# Exploring mutations in a minibinder against an NTF2 family protein

The target is a nuclear transport factor 2 (NTF2) family protein from Actinoplanes: MSRADELADAWVAFWNGDLGRAGTLLTDDFRIHFGGGDEAALAGDEVRGPAAMSAYVEDFRKQREGPRFSLDEPPIAGDRGFVMRWSVRRPGVHRGGIDLLHVTGDRIAEVWSVTGERAFAA

The starting design is a helical minibinder of 64 residues: MSDKEEIKELLKEIAKIFGDPGFDLVEFIKDFPDEDQRKIVKSFAEQLKDRPELHKRLKEFLKN

Predicted structure:
């Protein structure tokens, strides 16, 4: 598996509740930017660093019934990081999204994330 | 306008959805092969259908 494949899998696992990995997955100055105007996502724009990101994801998961994230396909890797297409499923919800992830060393430094209103077509 | 210039303009518009003026999406993906850049634009087109003006431009580009 490539470096991007490993980081993408770890990022998905993190969103699925493996919150203990934050300190080795994310840089100390980690930031995330949510697009699309979701009010909960706007609160995420204040997140700084691994501990705050773990708290954000923990709260996200507590507010929703059983969210399950997955990759739609292998990530597209480049010099600065990678781009991934993902899906989330929970009762009555199936949405797709796109993350652009800047990588420094072996850690995710910055993410730009958008969630659409529908899953990606086959 | 060339495909390369059109992709650059579309990426600049897409980048605005993140509310981060320091984010340069064009620079982020410039080293990706052309087919991967087009795939990224297509992926945004699919997820931005609730933004009709940008979605229309993305769809018209992707037909070619």
């Amino acid at each position: 598996m490539s470096r991007a494949d490993e980081l993408a899998d770890a990022w998905v696992a993190f969103w699925n509740g493996d919150l203990g990995r934050a300190g080795t997955l994310l840089t100390d100055d980690f930031r995330i930017h949510f697009g699309g105007g979701d009010e909960a996502a706007l609160a995420g724009d204040e997140v700084r660093g691994p501990a705050a990101m773990s708290a954000y994801v923990e709260d996200f998961r507590k507010q929703r019934e059983g969210p399950r994230f997955s990759l739609d396909e292998p990530p597209i890797a480049g010099d600065r990081g990678f781009v991934m297409r993902w899906s989330v499923r929970r009762p009555g919800v199936h949405r797709g999204g796109i993350d652009l992830l800047h990588v420094t060393g072996d850690r995710i430094a910055e993410v730009w994330s958008v969630t659409g209103e529908r899953a990606f077509a086959a | 306008m060339s495909d390369k210039e059109e992709i650059k303009e579309l990426l600049k518009e897409i980048a605005k959805i993140f509310g981060d003026p320091g984010f340069d999406l064009v620079e982020f993906i410039k080293d990706f092969p052309d087919e991967d850049q087009r795939k990224i634009v297509k992926s945004f087109a699919e997820q931005l259908k609730d933004r009709p003006e940008l979605h229309k431009r993305l769809k018209e580009f992707l037909k070619n």

The site is a set of target strands and their flanking loops. Its nonpolar residues include Ile76, Val83, Ile98, Leu100, Trp112, Val114 and Phe120, and its charged ones include Glu73, Asp79, Arg80 and Arg85. The binder meets it with three helices and their adjoining loops.

All structures here are computed, and whether binding rises or falls is a prediction that no experiment has checked. Each mutant is made from, and compared with, the best design so far, called the reference. Mutations always refer to the binder.

## Helix 3 and the target's Arg85

The first mutant carries S43D, in helix 3, and its predicted binding is sharply reduced. The serine hydrogen-bonds to the target's Arg85. Aspartate makes this a salt bridge but also sits near the target's Glu73, a like charge. The pose shifts, and the binder's Ile17 and Gln47 each lose a contact, so in this setting the salt bridge may cost more than it returns. The starting design remains the reference.

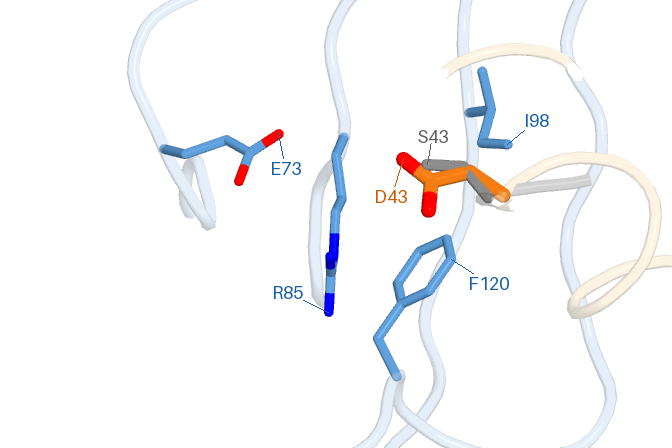
S43D with the target's Glu73, Arg85, Ile98 and Phe120; the old side chain is gray, the new one orange and target residues blue. Here and below, any dashes link polar atoms that lie close in one sampled model; the description keeps to bonds found in a majority of the models.

## The nonpolar contacts of Ile17, Phe32 and Phe44

With I17L in helix 1, E27Y in helix 2 and F32Y in the following loop, the modelled interface deteriorates severely. In the reference, Ile17 rests on the target's Val114, Glu27 grazes its Arg80, and Phe32 covers its Ile76, Ala77, Gly78 and Val83. The mutant has no reliable placement, so the loss cannot be traced to any one mutation.

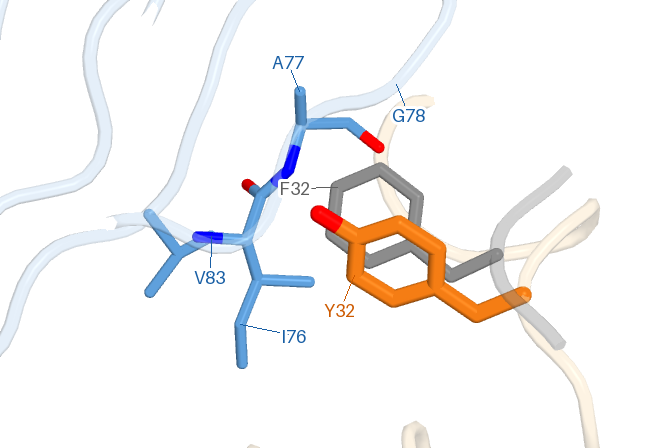
F32Y superimposed on the reference pose, beside the target's Ile76, Ala77, Gly78 and Val83.

Combining I17Y and E27Q with F44W, in helix 3, greatly reduces predicted binding. Phe44 ordinarily lies against the target's Ile98, Leu100 and Val114. Larger rings at positions 17 and 44 might crowd that surface, but the complex is too uncertain to tell.

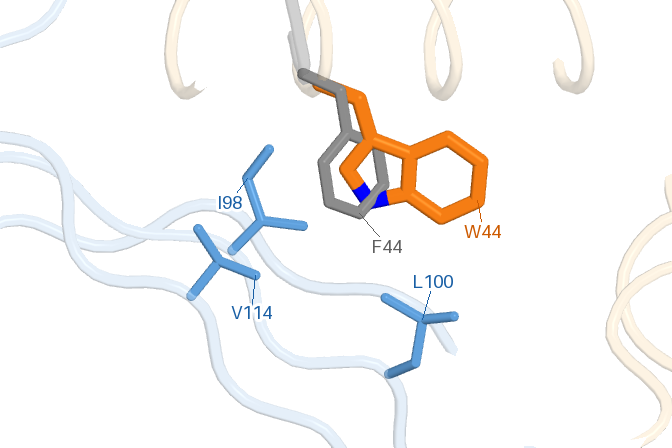
F44W with the target's Ile98, Leu100 and Val114.

The mutant bearing I17V, F32Y and F44Y shows a large fall in predicted binding. Both tyrosines keep the phenylalanines' partners, while Val17 leaves the target's Val114 and makes a backbone hydrogen bond with its Gly36. The binder's Asp20 also loses its hydrogen bond to the target's His33. One possible cost is placing hydroxyl groups against nonpolar surface, where they shed water without finding a partner.

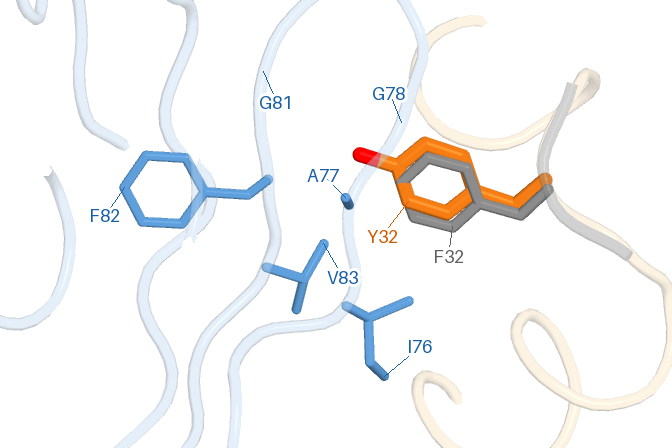
F32Y with target residues including Ile76, Ala77, Gly78 and Val83.

I17V alone leaves predicted binding essentially unchanged. One carbon shorter, valine gives up the target's Val114 and only brushes Gly35 and Gly36. That packing seems dispensable here, which suggests that the previous loss involves one or both tyrosines. The reference keeps Ile17.

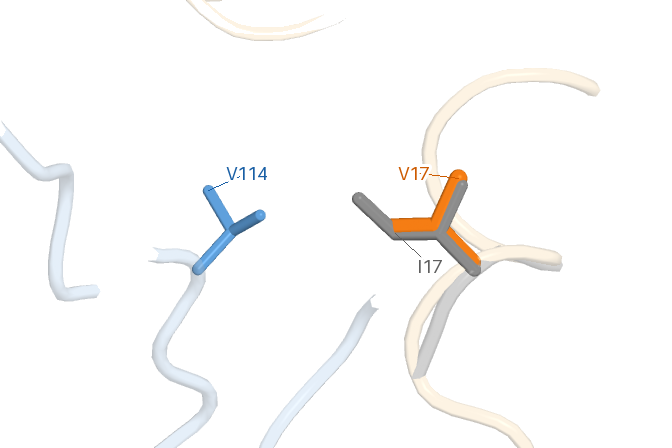
I17V with the target's Val114.

## Around the target's His33, Trp112 and Phe120

Predicted binding is reduced when the loop mutations F23H and D31N accompany E46T in helix 3. The more polar histidine loses the phenylalanine's hold on the target's Leu100 and Trp112. Asn31 removes a like-charge pairing with the target's Asp79, but also a hydrogen bond to its backbone, and lies against Arg80 instead. Thr46 keeps the target's Phe120 while losing a hydrogen bond to the Ala121 backbone. Any of these losses could contribute.

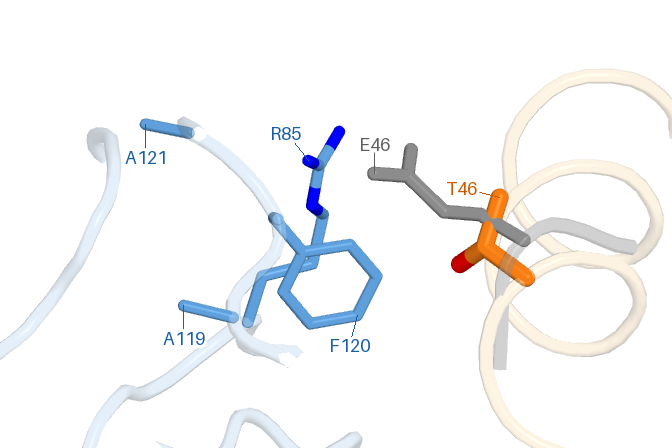
E46T with the target's Arg85, Ala119, Phe120 and Ala121.

Under I17T, the modelled interface deteriorates. Threonine makes a backbone hydrogen bond to the target's Gly36 and no longer packs on Val114. Valine, of similar shape, loses the same packing harmlessly, so the likelier problem is threonine's polar hydroxyl.

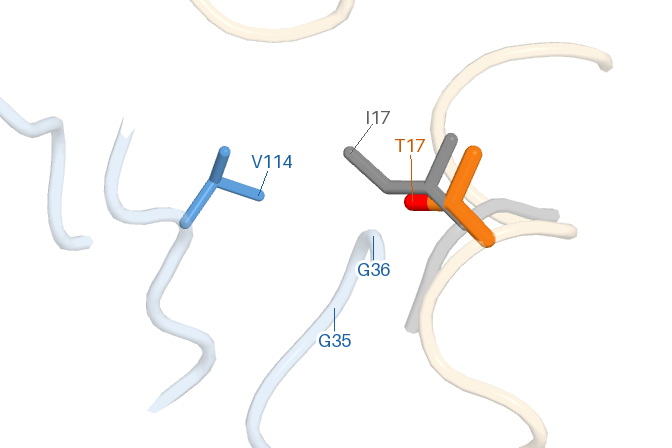
I17T with the target's Gly35, Gly36 and Val114.

D20Y, E46V and R51S together bring a steep drop in predicted binding. The binder's loop residue Asp20 hydrogen-bonds to the target's His33 and Trp112. Tyrosine trades these bonds for packing and for bonds to the Gly35 and Ser113 backbones, while the binder's Phe18 comes away from Leu100 and Trp112. Val46 gains contact with the target's Arg118, and Ser51, in the loop after helix 3, has no lasting partner. The new contacts apparently cannot repay the disturbance around Phe18.

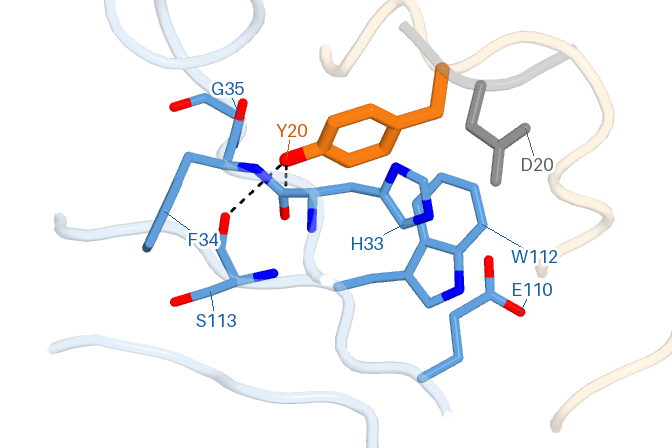
D20Y with the target's His33, Phe34, Gly35, Glu110, Trp112 and Ser113.

## The surface from the target's Ile76 to Gly116

Next come I29V in helix 2, Q47L in helix 3 and K59L in helix 4, and the modelled interface improves. Gln47 hydrogen-bonds to the backbone of the target's Gly116 and Arg118. Leucine gives up those bonds, stays against Gly116 and Phe120, and adds Ile98 and Val114, whose hydrocarbon side chains suit it. Neither Val29 nor Leu59 touches the target steadily, though the binder's Phe28 gains the target's Phe82. Leu47 is the plausible source of the gain, but no mutant isolates it. All three mutations enter the new reference.

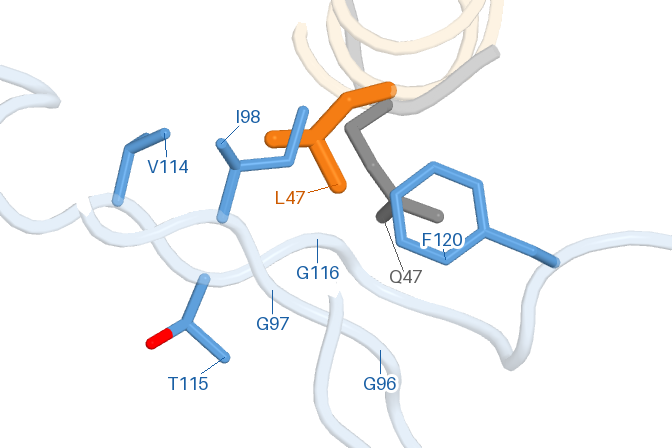
Q47L with target residues including Ile98, Val114, Gly116 and Phe120.

A mutant with F23V, F44M and L47F has much lower predicted binding. The small Val23 no longer reaches the target's Leu100 and Trp112, Met44 loses Val114, and Phe47 loses Gly116 and Phe120. Every replacement is nonpolar, which suggests that shape matters here as well as hydrophobicity.

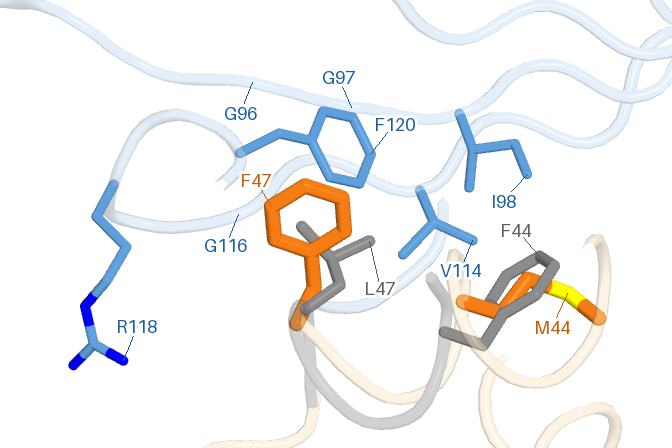
L47F and F44M with target residues including Ile98, Val114, Gly116 and Phe120.

Introducing I17S, L25E and L47V makes the modelled interface deteriorate drastically. No dependable pose emerges. Serine and valine shorten side chains that meet the target's Val114, and glutamate puts a charge at a helix 2 position that skims its Leu100. Each is a conceivable cause.

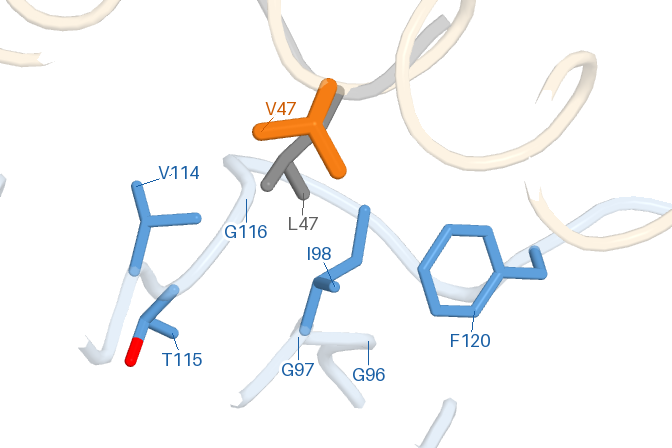
L47V with target residues including Ile98, Val114, Gly116 and Phe120.

F32E, on its own, greatly reduces predicted binding. The model cannot place this binder with confidence. A carboxylate is probably a poor substitute for a ring on the uncharged patch from the target's Ile76 to Val83, since burying a charge without a partner is costly.

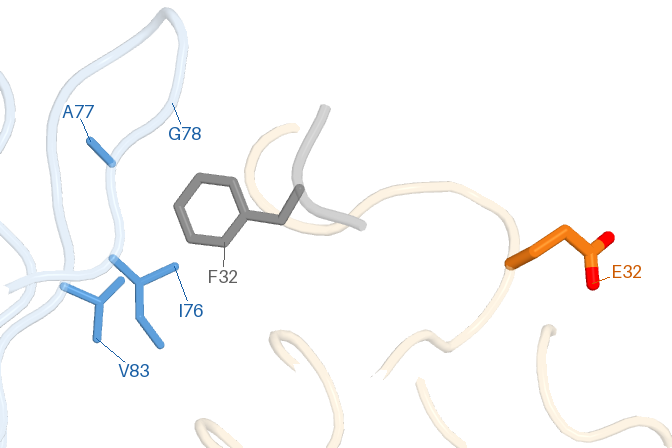
F32E overlaid on the reference pose, with the target's Ile76, Ala77, Gly78 and Val83.

## Helix 3 and the target's C-terminal stretch

For F44W, E46W and R51N, predicted binding falls a long way. Trp44 keeps the phenylalanine's partners, Trp46 spreads over the target's Arg118, Phe120 and Ala121, and Asn51 makes no steady contact. Meanwhile the binder's Leu47 loses the target's Val114, and its Phe23 loses Leu100. The bulky rings may be adding contacts at the expense of their neighbours' fit.

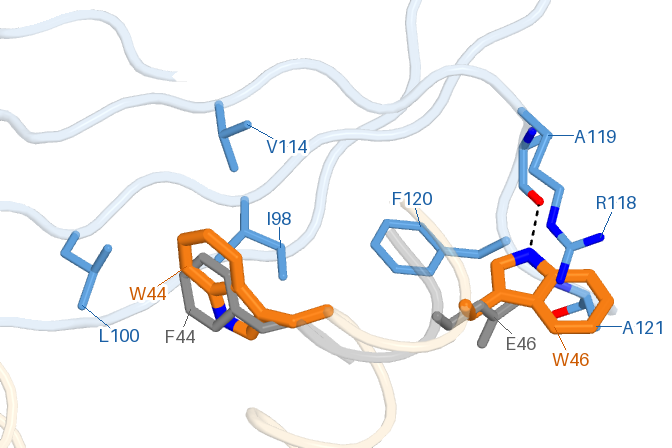
E46W and F44W with target residues including Ile98, Leu100, Val114, Arg118 and Phe120.

The modelled interface deteriorates with D36E in helix 3, D50A in the next loop and L54I in helix 4. Glu36 still lies on the target's Ile76, and Ile54 loses only a glancing contact with Gly36. Alanine removes the binder's salt bridge from Asp50 to the target's Arg118. Farther away, the binder's Asp20 and Glu27 also lose contacts.

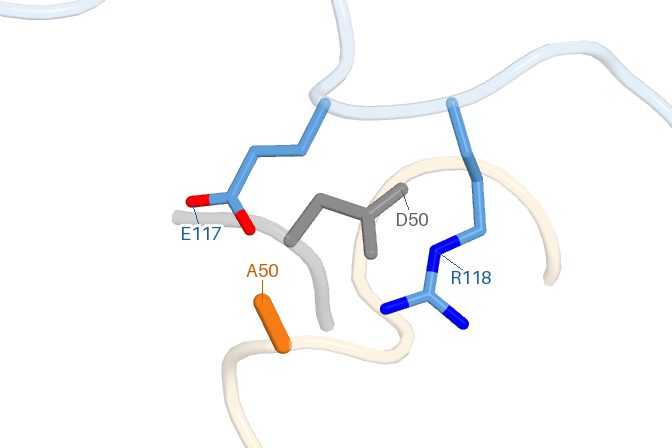
D50A with the target's Glu117 and Arg118.

D50N by itself makes no appreciable difference to predicted binding. Neutral asparagine also gives up the salt bridge to the target's Arg118 and hardly meets Glu117. That bridge therefore seems to add little, and its loss is unlikely to explain the preceding result alone. Asp50 stays in the reference.

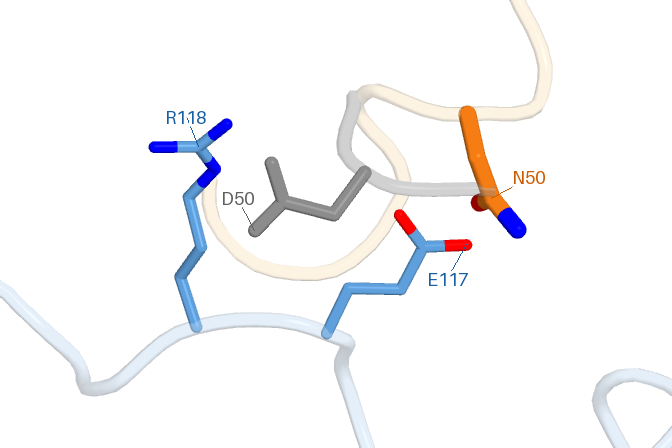
D50N with the target's Glu117 and Arg118.

## Positions 43, 37 and 32

S43D is now made in the reference containing Val29, Leu47 and Leu59, and predicted binding is improved. As before, aspartate forms a salt bridge with the target's Arg85 while lying near Glu73, but this time the pose holds. Perhaps the packing of Leu47 steadies helix 3 enough for the charge pair to pay off. The same mutation can thus have opposite effects in different backgrounds. Asp43 joins the reference.

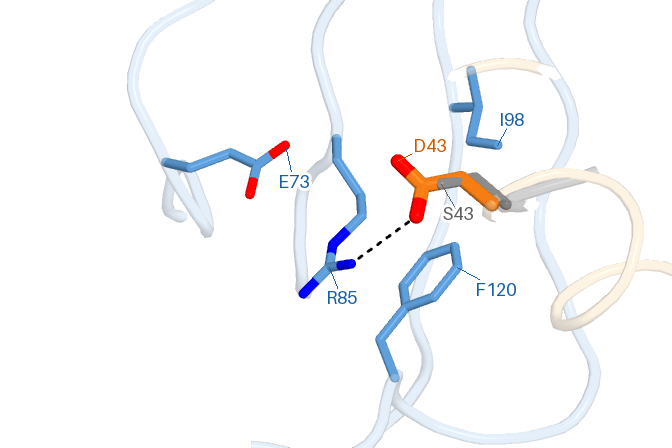
S43D with the target's Glu73, Arg85, Ile98 and Phe120.

With Q37R, in helix 3, the modelled interface deteriorates markedly. Neither glutamine nor arginine has a steady target contact, so local contacts do not explain the result. The pose nevertheless shifts, breaking the hydrogen bond from the binder's Asp20 to the target's His33 and the salt bridge from its Glu27 to the target's Arg80.

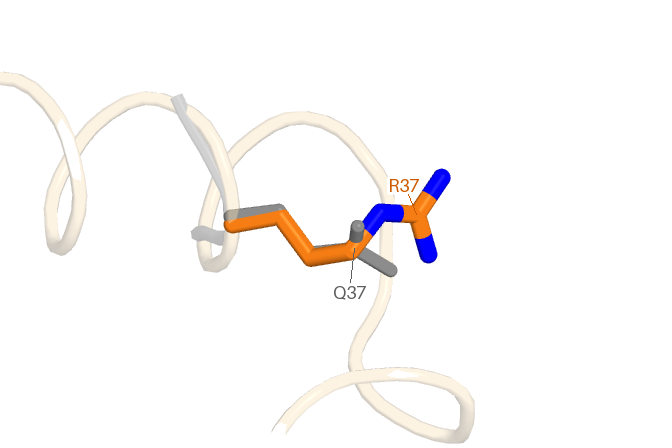
Q37R, with no target residue near enough to be drawn.

Predicted binding holds about level with F32M. Methionine keeps the target's Ile76, Ala77 and Gly78 and loses Val83. Set beside the glutamate result, this suggests that the patch needs nonpolar cover more than an aromatic ring. The reference retains Phe32.

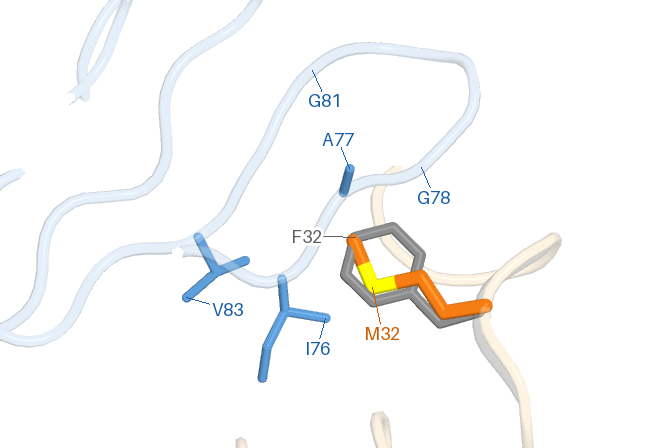
F32M with the target's Ile76, Ala77, Gly78, Gly81 and Val83.

When I17V, F32M and D50N are combined, predicted binding is severely reduced. The model finds no trustworthy pose, although each mutation is roughly neutral alone in the background where it is tried. Each also gives up a contact in that test, with the target's Val114, Val83 and Arg118 respectively, so individually tolerable losses may accumulate.

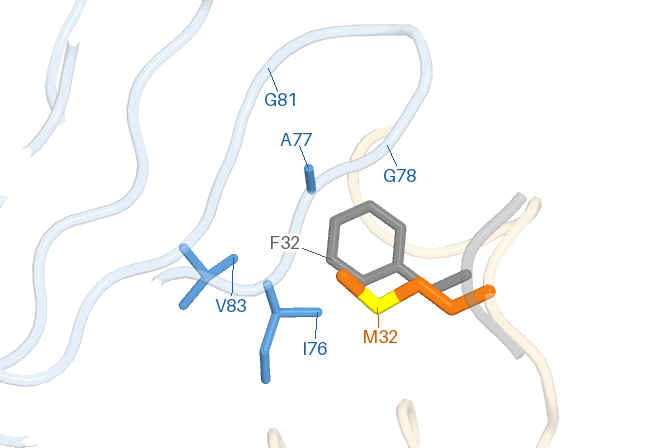
F32M placed on the reference pose, with the target's Ile76, Ala77, Gly78, Gly81 and Val83.

## What this target wants from a binder

The best design carries I29V, S43D, Q47L and K59L, with a confidently modelled interface and better predicted binding than the start: MSDKEEIKELLKEIAKIFGDPGFDLVEFVKDFPDEDQRKIVKDFAELLKDRPELHKRLLEFLKN

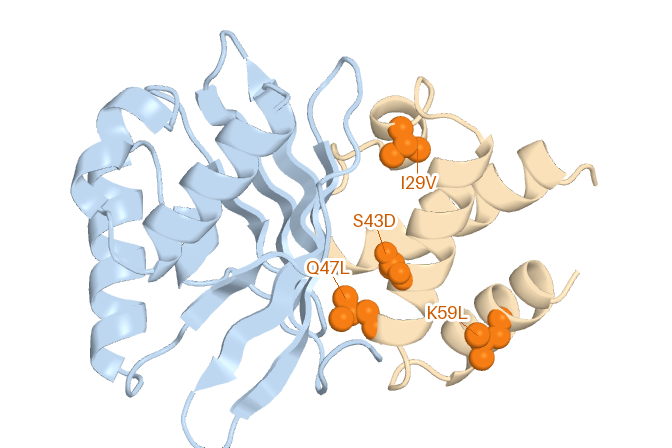
The whole final complex, with the target pale blue, the binder pale orange and side chains that differ from the start as orange spheres.

The predictions favor well-fitted nonpolar side chains across the target's strands. The binder's Phe18, Phe23 and Phe28 gather around the target's Leu100, with Phe18 and Phe23 also on Trp112. Its Phe44 and Leu47 cover the target's Ile98 and Val114. Binder position 32 suits phenylalanine or methionine, and position 17 isoleucine or valine, although these alternatives are tolerated only as single mutations.

Polar pairs surround this packing: the binder's Asp20 meets the target's His33 and Trp112, Glu27 meets Arg80, and Lys39 meets Glu73. Aspartate at binder position 43, facing the target's Arg85, is favored only in the background containing Leu47.

The predictions argue against a charge at binder position 32, a polar side chain at 17 and arginine at 37. Less certainly, because the mutations come in groups, they disfavor larger rings at 44 and replacing Asp20 or Phe23. They also warn against assuming that individually neutral mutations remain neutral together.